# Minibinder mutations at a bacterial glutaredoxin interface

Target, a bacterial glutaredoxin: MDAQEQIREQITQSPVVLYMKGSPAMPQCGFSSTAVQLLRACGVREFVSVNVLESPEIRQGIKDFSNWPTIPQLYVKGEFVGGCDIMREMYASGELQQLLGGLGPN

Starting minibinder, 76 residues: MSEFMRKVRRFLEEQEALKDRLVEQGIDYAERLFRDNFEDLVIEARFRMGPRVTEEDVAEAERLFEEFLEEVRRRR

Folding the sequences together gives this model.
């Protein structure tokens, strides 16, 4: 299964999917840690996370898939939203809270 | 202070918060990971800000990052 097909499957597994360095319990980058904190501040207690440090193929693949060059990357209802800075900006404006209201892993 | 350098300082603060956890996984691992994280910072900044990221600022960011790494190396 190629990386693009695997990513398509991953982002449909949950309303909220985060590609990150590490895990929510043990983030390996401050940007990934901040992304997790922002999701939790919006009331998202459970989400699917994918640790790109475990797969160079997925790490490069997700960048190609989104045309965004870095990690983390947030997907909501199968659509790319942004990375850490975008999430932070959306949180400051209230847009992230509106987007994520009532969502979680289902 | 430029937008890029503000991002660099925030990055270093956030990496500092993880330092103990990463060093517990091994100093060599921590150094490689912090460097990987710094490289991504510069990549994203160039992607978003283009020519506003000057080579002078990148050099200064590298100096600040190496100071951070020196502290990591002292954790032996």
């Amino acid at each position: 299964m190629d990386a693009q097909e695997q990513i398509r499957e991953q982002i449909t597994q949950s309303p909220v999917v985060l590609y990150m360095k590490g895990s929510p319990a043990m983030p390996q980058c401050g940007f990934s840690s901040t992304a997790v904190q922002l999701l939790r501040a919006c009331g998202v207690r459970e989400f699917v996370s994918v640790n790109v440090l475990e797969s160079p193929e997925i790490r490069q693949g997700i960048k190609d898939f989104s045309n965004w060059p870095t990690i983390p990357q947030l997907y909501v209802k199968g659509e790319f939203v942004g990375g850490c800075d975008i999430m932070r900006e959306m949180y400051a404006s209230g847009e992230l809270q509106q987007l994520l209201g009532g969502l979680g892993p289902n | 202070m430029s937008e890029f350098m503000r991002k660099v300082r925030r990055f270093l603060e956030e990496q500092e918060a993880l330092k103990d956890r990463l060093v517990e996984q091994g100093i060599d691992y921590a150094e490689r990971l912090f460097r990987d994280n710094f490289e991504d910072l510069v990549i994203e900044a160039r992607f978003r800000m283009g020519p506003r990221v000057t080579e002078e600022d990148v050099a200064e960011a590298e100096r600040l990052f190496e100071e951070f790494l020196e502290e990591v190396r002292r954790r032996r």

The site centres on the target stretch from Gln28 to Phe31. On one side lie the target's basic Lys21 and Arg59 and a loop carrying Trp68, Pro69 and Thr70; on the other, a helix presents Asp85, Arg88 and Glu89. Binder helix 1 runs from target Asp85 and Arg88 towards Gln28, and helix 2 returns past the basic pair and the Trp68 loop.

All structures and binding effects here are computed, and none has been tested experimentally. Each variant is built on and compared with the current lead, the best design so far, which is initially the starting sequence.

## p.Asn37Leu

In the p.Asn37Leu variant, the binder's hold on the target is predicted to be far weaker. Binder Asn37, in helix 2, hydrogen bonds to target Lys21 and the Gln28 backbone while resting against Cys29. Leucine is similar in size but cannot make those bonds, a likely reason for the loss. The variant has no reliable modelled placement, so its contacts are unknown. Asn37 stays.

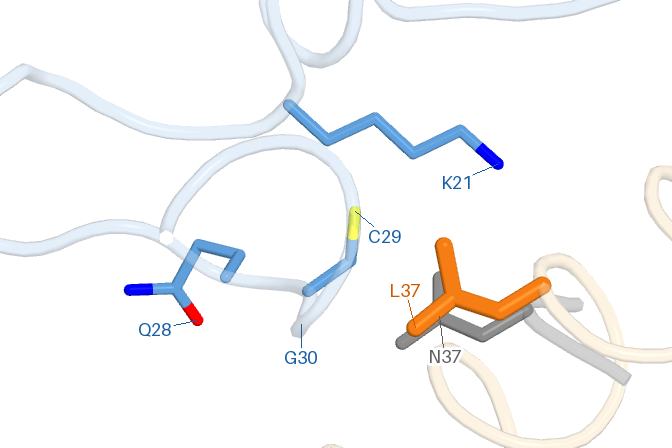
Binder p.Asn37Leu, with the old side chain in gray, the new one in orange, and target Lys21, Gln28, Cys29 and Gly30 in blue. Throughout, dashed lines are the polar contacts of just the one model drawn; the text goes by what most predictions agree on, which may be fewer bonds.

## p.Lys7Arg + p.Asn37Asp

When p.Lys7Arg + p.Asn37Asp is applied, contact with the target is expected to weaken. In helix 1, Arg7 preserves the salt bridge to target Asp85. Binder Asp37 pairs with target Lys21, but its backbone partners are now Gly30 and Phe31 instead of Gln28. Aspartate lacks asparagine's hydrogen bond donor and is costlier to bury, which may matter, although neither mutation is isolated. Both are dropped.

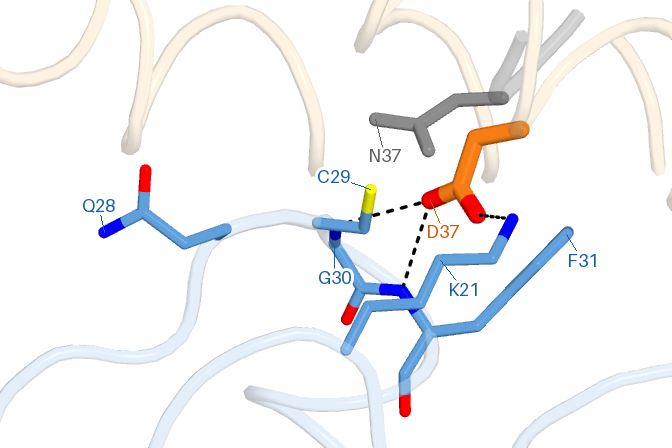
Binder p.Asn37Asp with target Lys21 and Gln28 through Phe31.

## p.Leu22Phe + p.Phe47Leu

The predicted outcome of p.Leu22Phe + p.Phe47Leu for engagement of the target is a large loss. Binder position 22, in helix 1, still meets target Gln28, and position 47, in helix 2, still meets target Trp68 and Pro69. Nearby, binder Arg48 loses its salt bridge to target Asp85. Leucine may cover the two target rings less well than phenylalanine, but the contacts do not account for so large a change. The current lead stands.

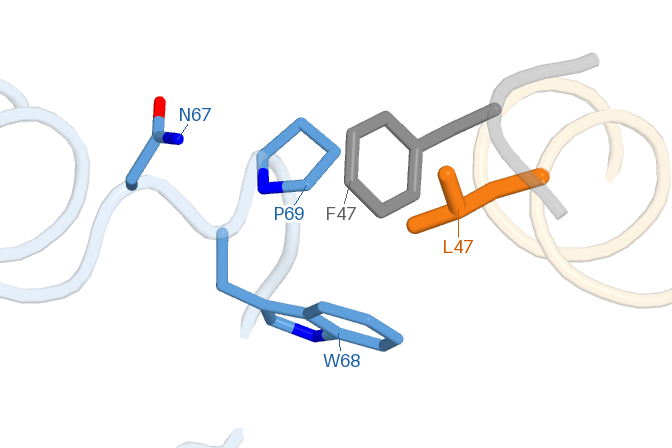
Binder p.Phe47Leu beside target Asn67, Trp68 and Pro69.

## p.Glu14Leu + p.Leu22Glu

In the p.Glu14Leu + p.Leu22Glu variant, the modelled hold on the target is weaker. In helix 1, Leu14 lies against target Gly30 and Phe31 but gives up glutamate's hydrogen bond to Thr34 and salt bridge to Arg88. Binder Glu22 only grazes target Pro27 and Gln28, and binder Gln25 stops bonding to Gln28. Lost polar bonds, looser packing or both could be responsible. Neither mutation is kept.

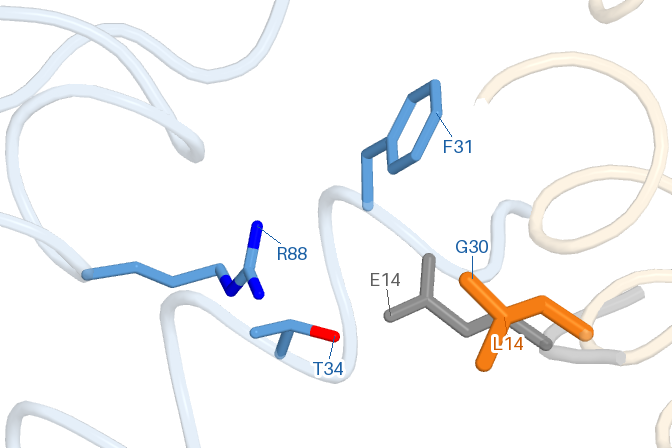
Binder p.Glu14Leu with target Gly30, Phe31, Thr34 and Arg88.

## p.Arg10Tyr + p.Asp36Gln

With p.Arg10Tyr + p.Asp36Gln applied, binding is predicted to weaken sharply. In helix 1, Tyr10 removes a positive charge beside target Arg88 and hydrogen bonds to target Thr34. In helix 2, Asp36 forms salt bridges with target Lys21 and Arg59, whereas neutral Gln36 offers only a hydrogen bond to Arg59. Removing an acid from this basic patch is the more plausible cost. The pair is discarded.

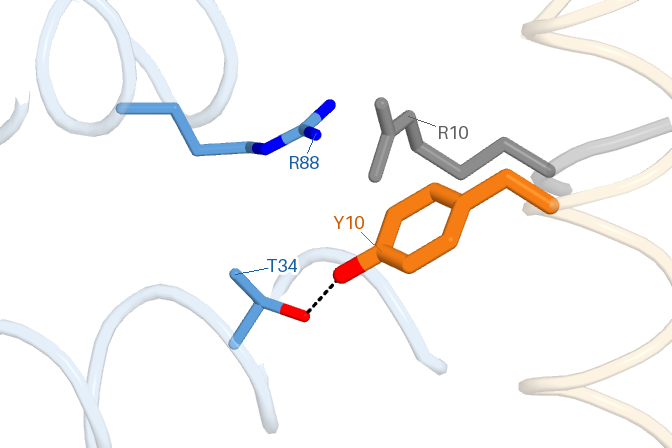
Binder p.Arg10Tyr near target Thr34 and Arg88.

## p.Gln25Glu + p.Asp36Glu

The computed outcome of p.Gln25Glu + p.Asp36Glu is a large loss of engagement. Glu25, at the end of helix 1, gives up the hydrogen bond to target Gln28 and merely brushes Met26. Binder Glu36 pairs with target Arg59 but no longer with Lys21, and helix 2 loses some packing against target Leu53 and Thr70. Side chain length may therefore matter at position 36, though the other mutation could contribute. Both are dropped.

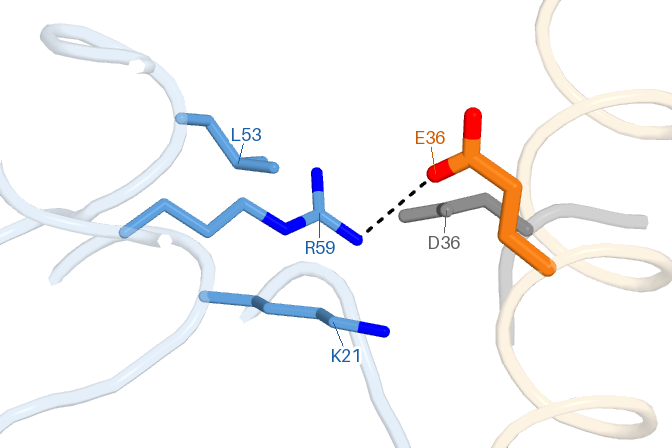
Binder p.Asp36Glu with target Lys21, Leu53 and Arg59.

## p.Leu18Ile + p.Glu44Tyr

In the p.Leu18Ile + p.Glu44Tyr variant, the binder's hold is predicted to be stronger. Ile18, in helix 1, reaches target Gln28 as well as Cys29. In helix 2, Glu44 bonds to target Thr70 but sits close to the like-charged Asp85; Tyr44 instead hydrogen bonds to Asp85 and lies against Trp68 and Thr70. Relief of that repulsion and added packing may outweigh the loss of binder Arg48's salt bridges to target Asp85 and Glu89. Both mutations enter the current lead, with their separate contributions unknown.

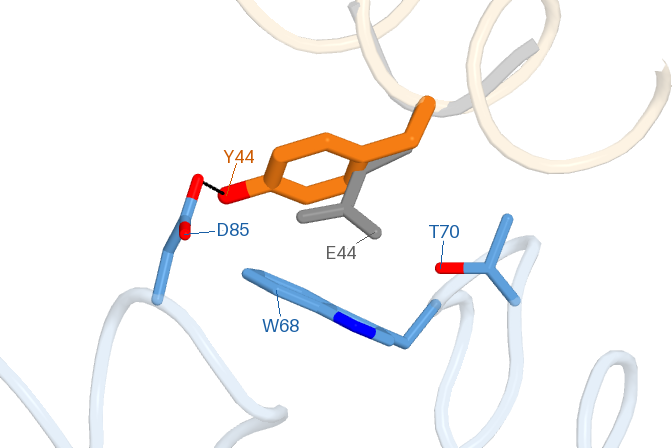
Binder p.Glu44Tyr among target Trp68, Thr70 and Asp85.

## p.Lys7Asn + p.Asp40Ala

When p.Lys7Asn + p.Asp40Ala is applied, contact with the target is expected to weaken greatly. Binder Asn7 loses lysine's salt bridge to target Asp85 and finds no lasting partner. In helix 2, Asp40 pairs with target Lys21 and Arg59 and rests on Thr70, while the small, uncharged Ala40 scarcely reaches the surface. Losing charge pairing in separate parts of the site probably explains the result. Neither mutation carries forward.

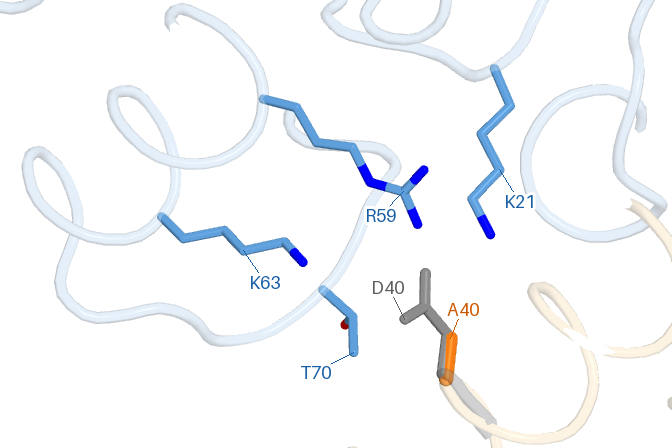
Binder p.Asp40Ala with target Lys21, Arg59, Lys63 and Thr70.

## p.Lys7Ala + p.Arg10Ala

For p.Lys7Ala + p.Arg10Ala, the predicted outcome is a large loss of engagement. Neither alanine stays in touch with the target, so the salt bridge to target Asp85 and the packing against Arg88 disappear. Any benefit from removing the like charge beside Arg88 seems too small to compensate. Binder Lys7 and Arg10 remain.

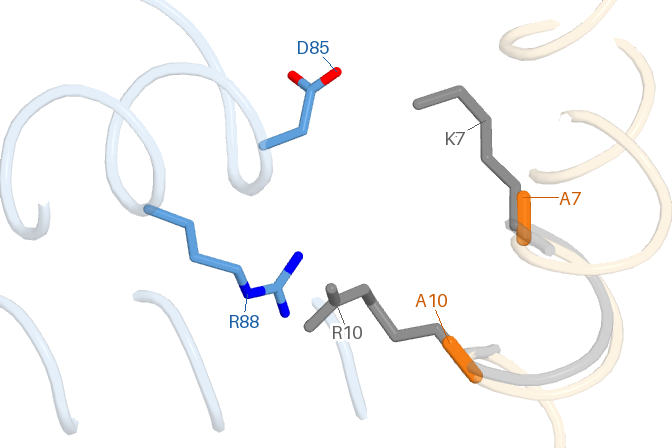
Binder p.Lys7Ala + p.Arg10Ala opposite target Asp85 and Arg88.

## p.Gln15Glu + p.Leu33Met

In the p.Gln15Glu + p.Leu33Met variant, the computed hold on the target is stronger. Gln15, in helix 1, only skims the target, whereas Glu15 hydrogen bonds to the target Gly30 backbone. Gly30 begins a helix, where free backbone NH groups tend to suit a carboxylate. In binder helix 2, flexible Met33 keeps contact with target Gln28 and reaches Leu53, which Leu33 no longer does in the preceding lead. Either gain could help, and both mutations join the current lead.

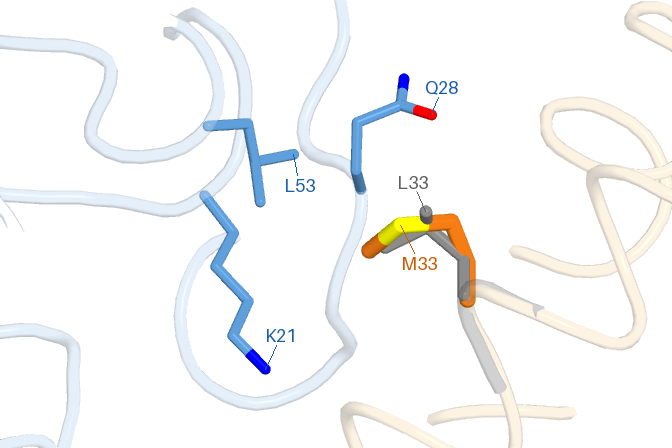
Binder p.Leu33Met with target Lys21, Gln28 and Leu53.

## p.Glu14Tyr

When p.Glu14Tyr is applied, predicted binding persists about unchanged. Binder Tyr14 spreads over target Gly30, Phe31 and Thr34 and hydrogen bonds to Arg88. These contacts appear to offset the loss of glutamate's Arg88 salt bridge and Thr34 hydrogen bond. Unlike the earlier leucine, tyrosine retains a polar tip. The current lead keeps Glu14.

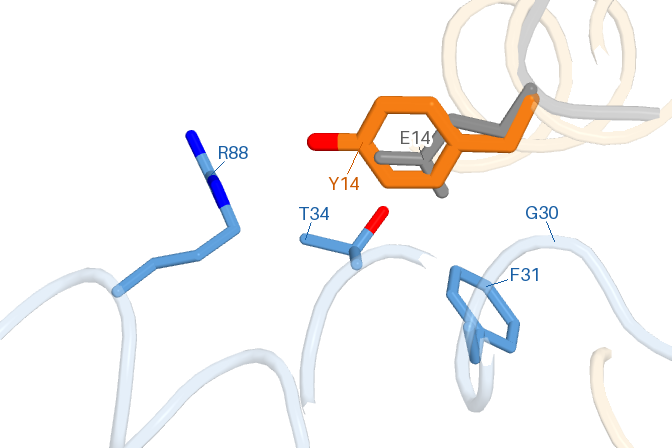
Binder p.Glu14Tyr beside target Gly30, Phe31, Thr34 and Arg88.

## p.Arg10Tyr

The modelled outcome of p.Arg10Tyr alone is essentially no change in engagement. Binder Tyr10 replaces the repulsion with target Arg88 by a hydrogen bond and also leans on target Phe31, but binder Glu14 loses its salt bridge to Arg88. The effects may cancel. This points to p.Asp36Gln as the main cost in the earlier pair, although the background differs. Arg10 stays.

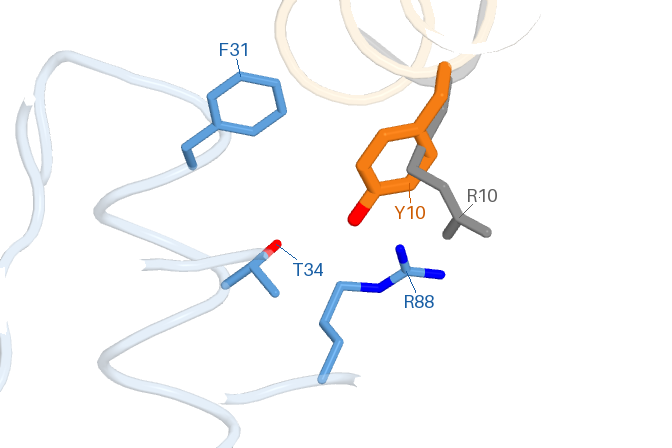
Binder p.Arg10Tyr with target Phe31, Thr34 and Arg88.

## p.Asp40Ile

In the p.Asp40Ile variant, the binder's hold is predicted to be far weaker. No dependable bound arrangement emerges, so new contacts cannot be assigned. Isoleucine would present a branched hydrocarbon to target Lys21 and Arg59 in place of a complementary charge, which probably suits them poorly. Binder Asp40 is retained.

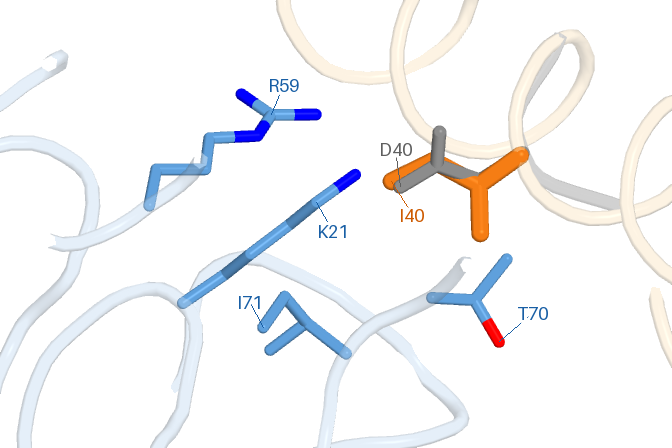
The p.Asp40Ile variant laid onto the earlier design's pose, with target Lys21, Arg59, Thr70 and Ile71.

## p.Asn37Tyr

With p.Asn37Tyr applied, contact with the target is expected to weaken greatly. Binder Tyr37 still bonds to the target Gln28 backbone but loses the hydrogen bond to Lys21. Binder Ile18, Tyr29 and Met33 all lose their interactions with target Gln28, suggesting that the ring crowds a closely fitted region. Asn37 stays.

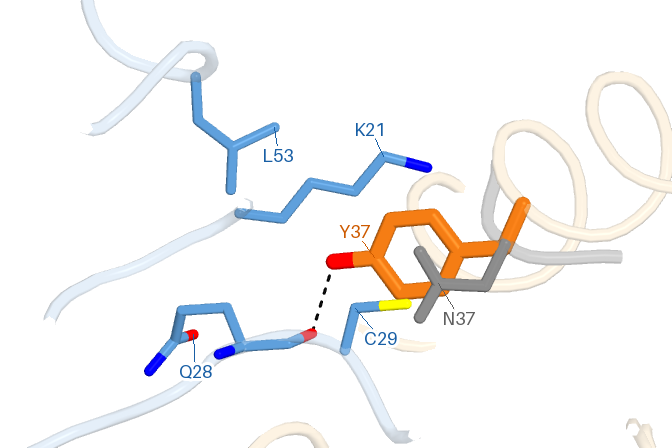
Binder p.Asn37Tyr with target Lys21, Gln28, Cys29 and Leu53.

## p.Asp40His + p.Tyr44Ser

The predicted outcome of p.Asp40His + p.Tyr44Ser is a large loss of engagement. Binder His40 hydrogen bonds to target Arg59 and Lys63 but forms no salt bridge, and binder Ser44 hardly reaches target Thr70 or Asp85. Binder Arg48 regains its pairing with target Glu89. The result fits the other losses on replacing Asp40, though reduced packing at position 44 may add to it. Both mutations are dropped.

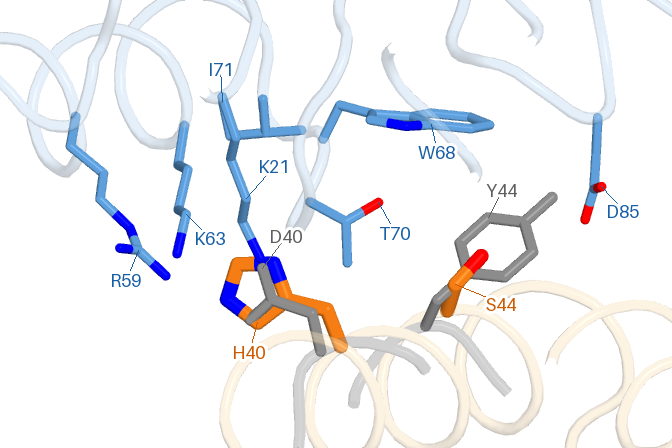
Binder p.Asp40His + p.Tyr44Ser with target Lys21, Arg59, Lys63, Trp68, Thr70 and Asp85.

## p.Leu22Ile + p.Phe47Ser

In the p.Leu22Ile + p.Phe47Ser variant, the modelled hold is weaker. Binder Ile22 still rests against target Gln28, while Ser47 keeps target Pro69 but loses Trp68. Binder Asp40 and Ile43 also lose packing against target Thr70 and Pro69, respectively. Poorer coverage of this loop is a plausible cause, but position 22 again changes alongside position 47. The current lead stands.

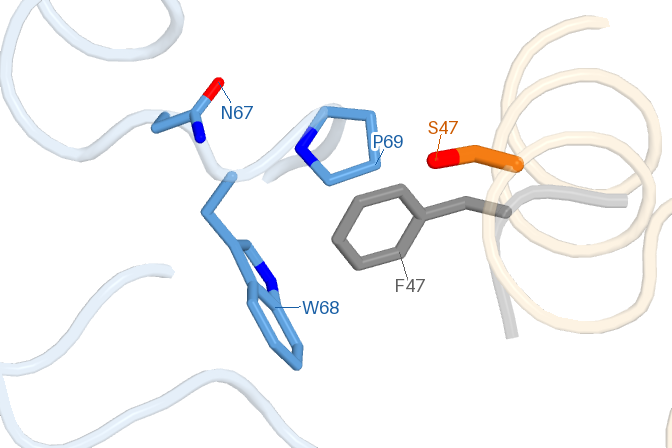
Binder p.Phe47Ser beside target Asn67, Trp68 and Pro69.

## p.Tyr44Thr

When p.Tyr44Thr is applied, contact with the target is predicted to strengthen. Binder Thr44 exchanges tyrosine's broad packing and bond to target Asp85 for a hydrogen bond to target Thr70. Binder Arg48 now lies against target Asp85 and pairs with Glu89, while binder Asp40 loses its salt bridge to target Arg59. Threonine may help by restoring the original Thr70 bond without glutamate's charge and leaving room for Arg48. The mutation is kept.

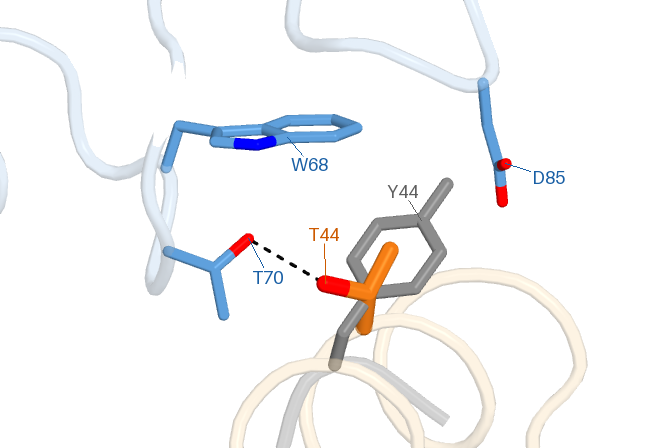
Binder p.Tyr44Thr among target Trp68, Thr70 and Asp85.

## p.Gln15Glu + p.Leu18Ile + p.Leu33Met + p.Glu44Thr

The best design overall differs from the start by these four mutations. Its interface is modelled with confidence, and its predicted binding is far better than that of the starting design.

Final sequence: MSEFMRKVRRFLEEEEAIKDRLVEQGIDYAERMFRDNFEDLVITARFRMGPRVTEEDVAEAERLFEEFLEEVRRRR

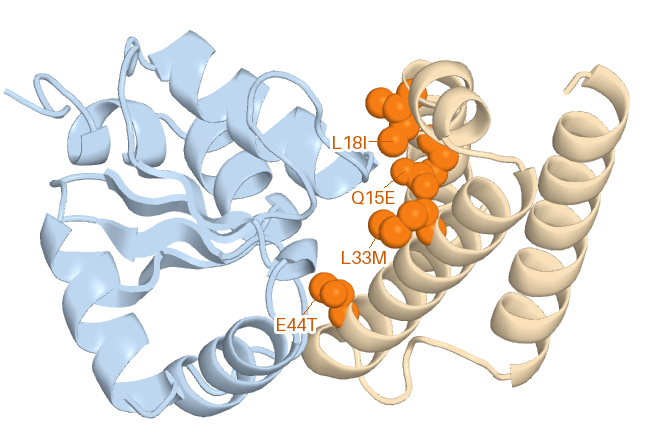
The whole final complex, with the target pale blue, the binder pale orange and side chains that differ from the start as orange spheres.

## What this target wants from a binder

The predictions favor short polar side chains facing target Lys21: binder Asp36, Asn37 and Asp40. Every variant that replaces one fares worse, including those with the conservative Glu36 or Asp37. Asp40's link to target Arg59 appears dispensable, since the best design lacks it.

Around this core, they favor Ile18 and Met33 against target Gln28, Cys29 and Leu53, and Glu15 at the target Gly30 backbone, although each arrives with a second mutation. At binder position 44, a neutral hydroxyl side chain that reaches a partner does well, and threonine, bonding to target Thr70, outperforms the larger tyrosine. Paired variants support keeping binder Lys7 by target Asp85, Leu22 by target Gln28 and aromatic Phe47 over target Trp68 and Pro69. Binder positions 10 and 14 each tolerate tyrosine without a clear gain.

The predictions argue against neutralizing the acids opposite target Lys21, placing hydrophobic or bulky residues at binder position 37, and trimming binder positions 7 and 10 together. An acid at binder position 44, beside target Asp85, also appears best avoided.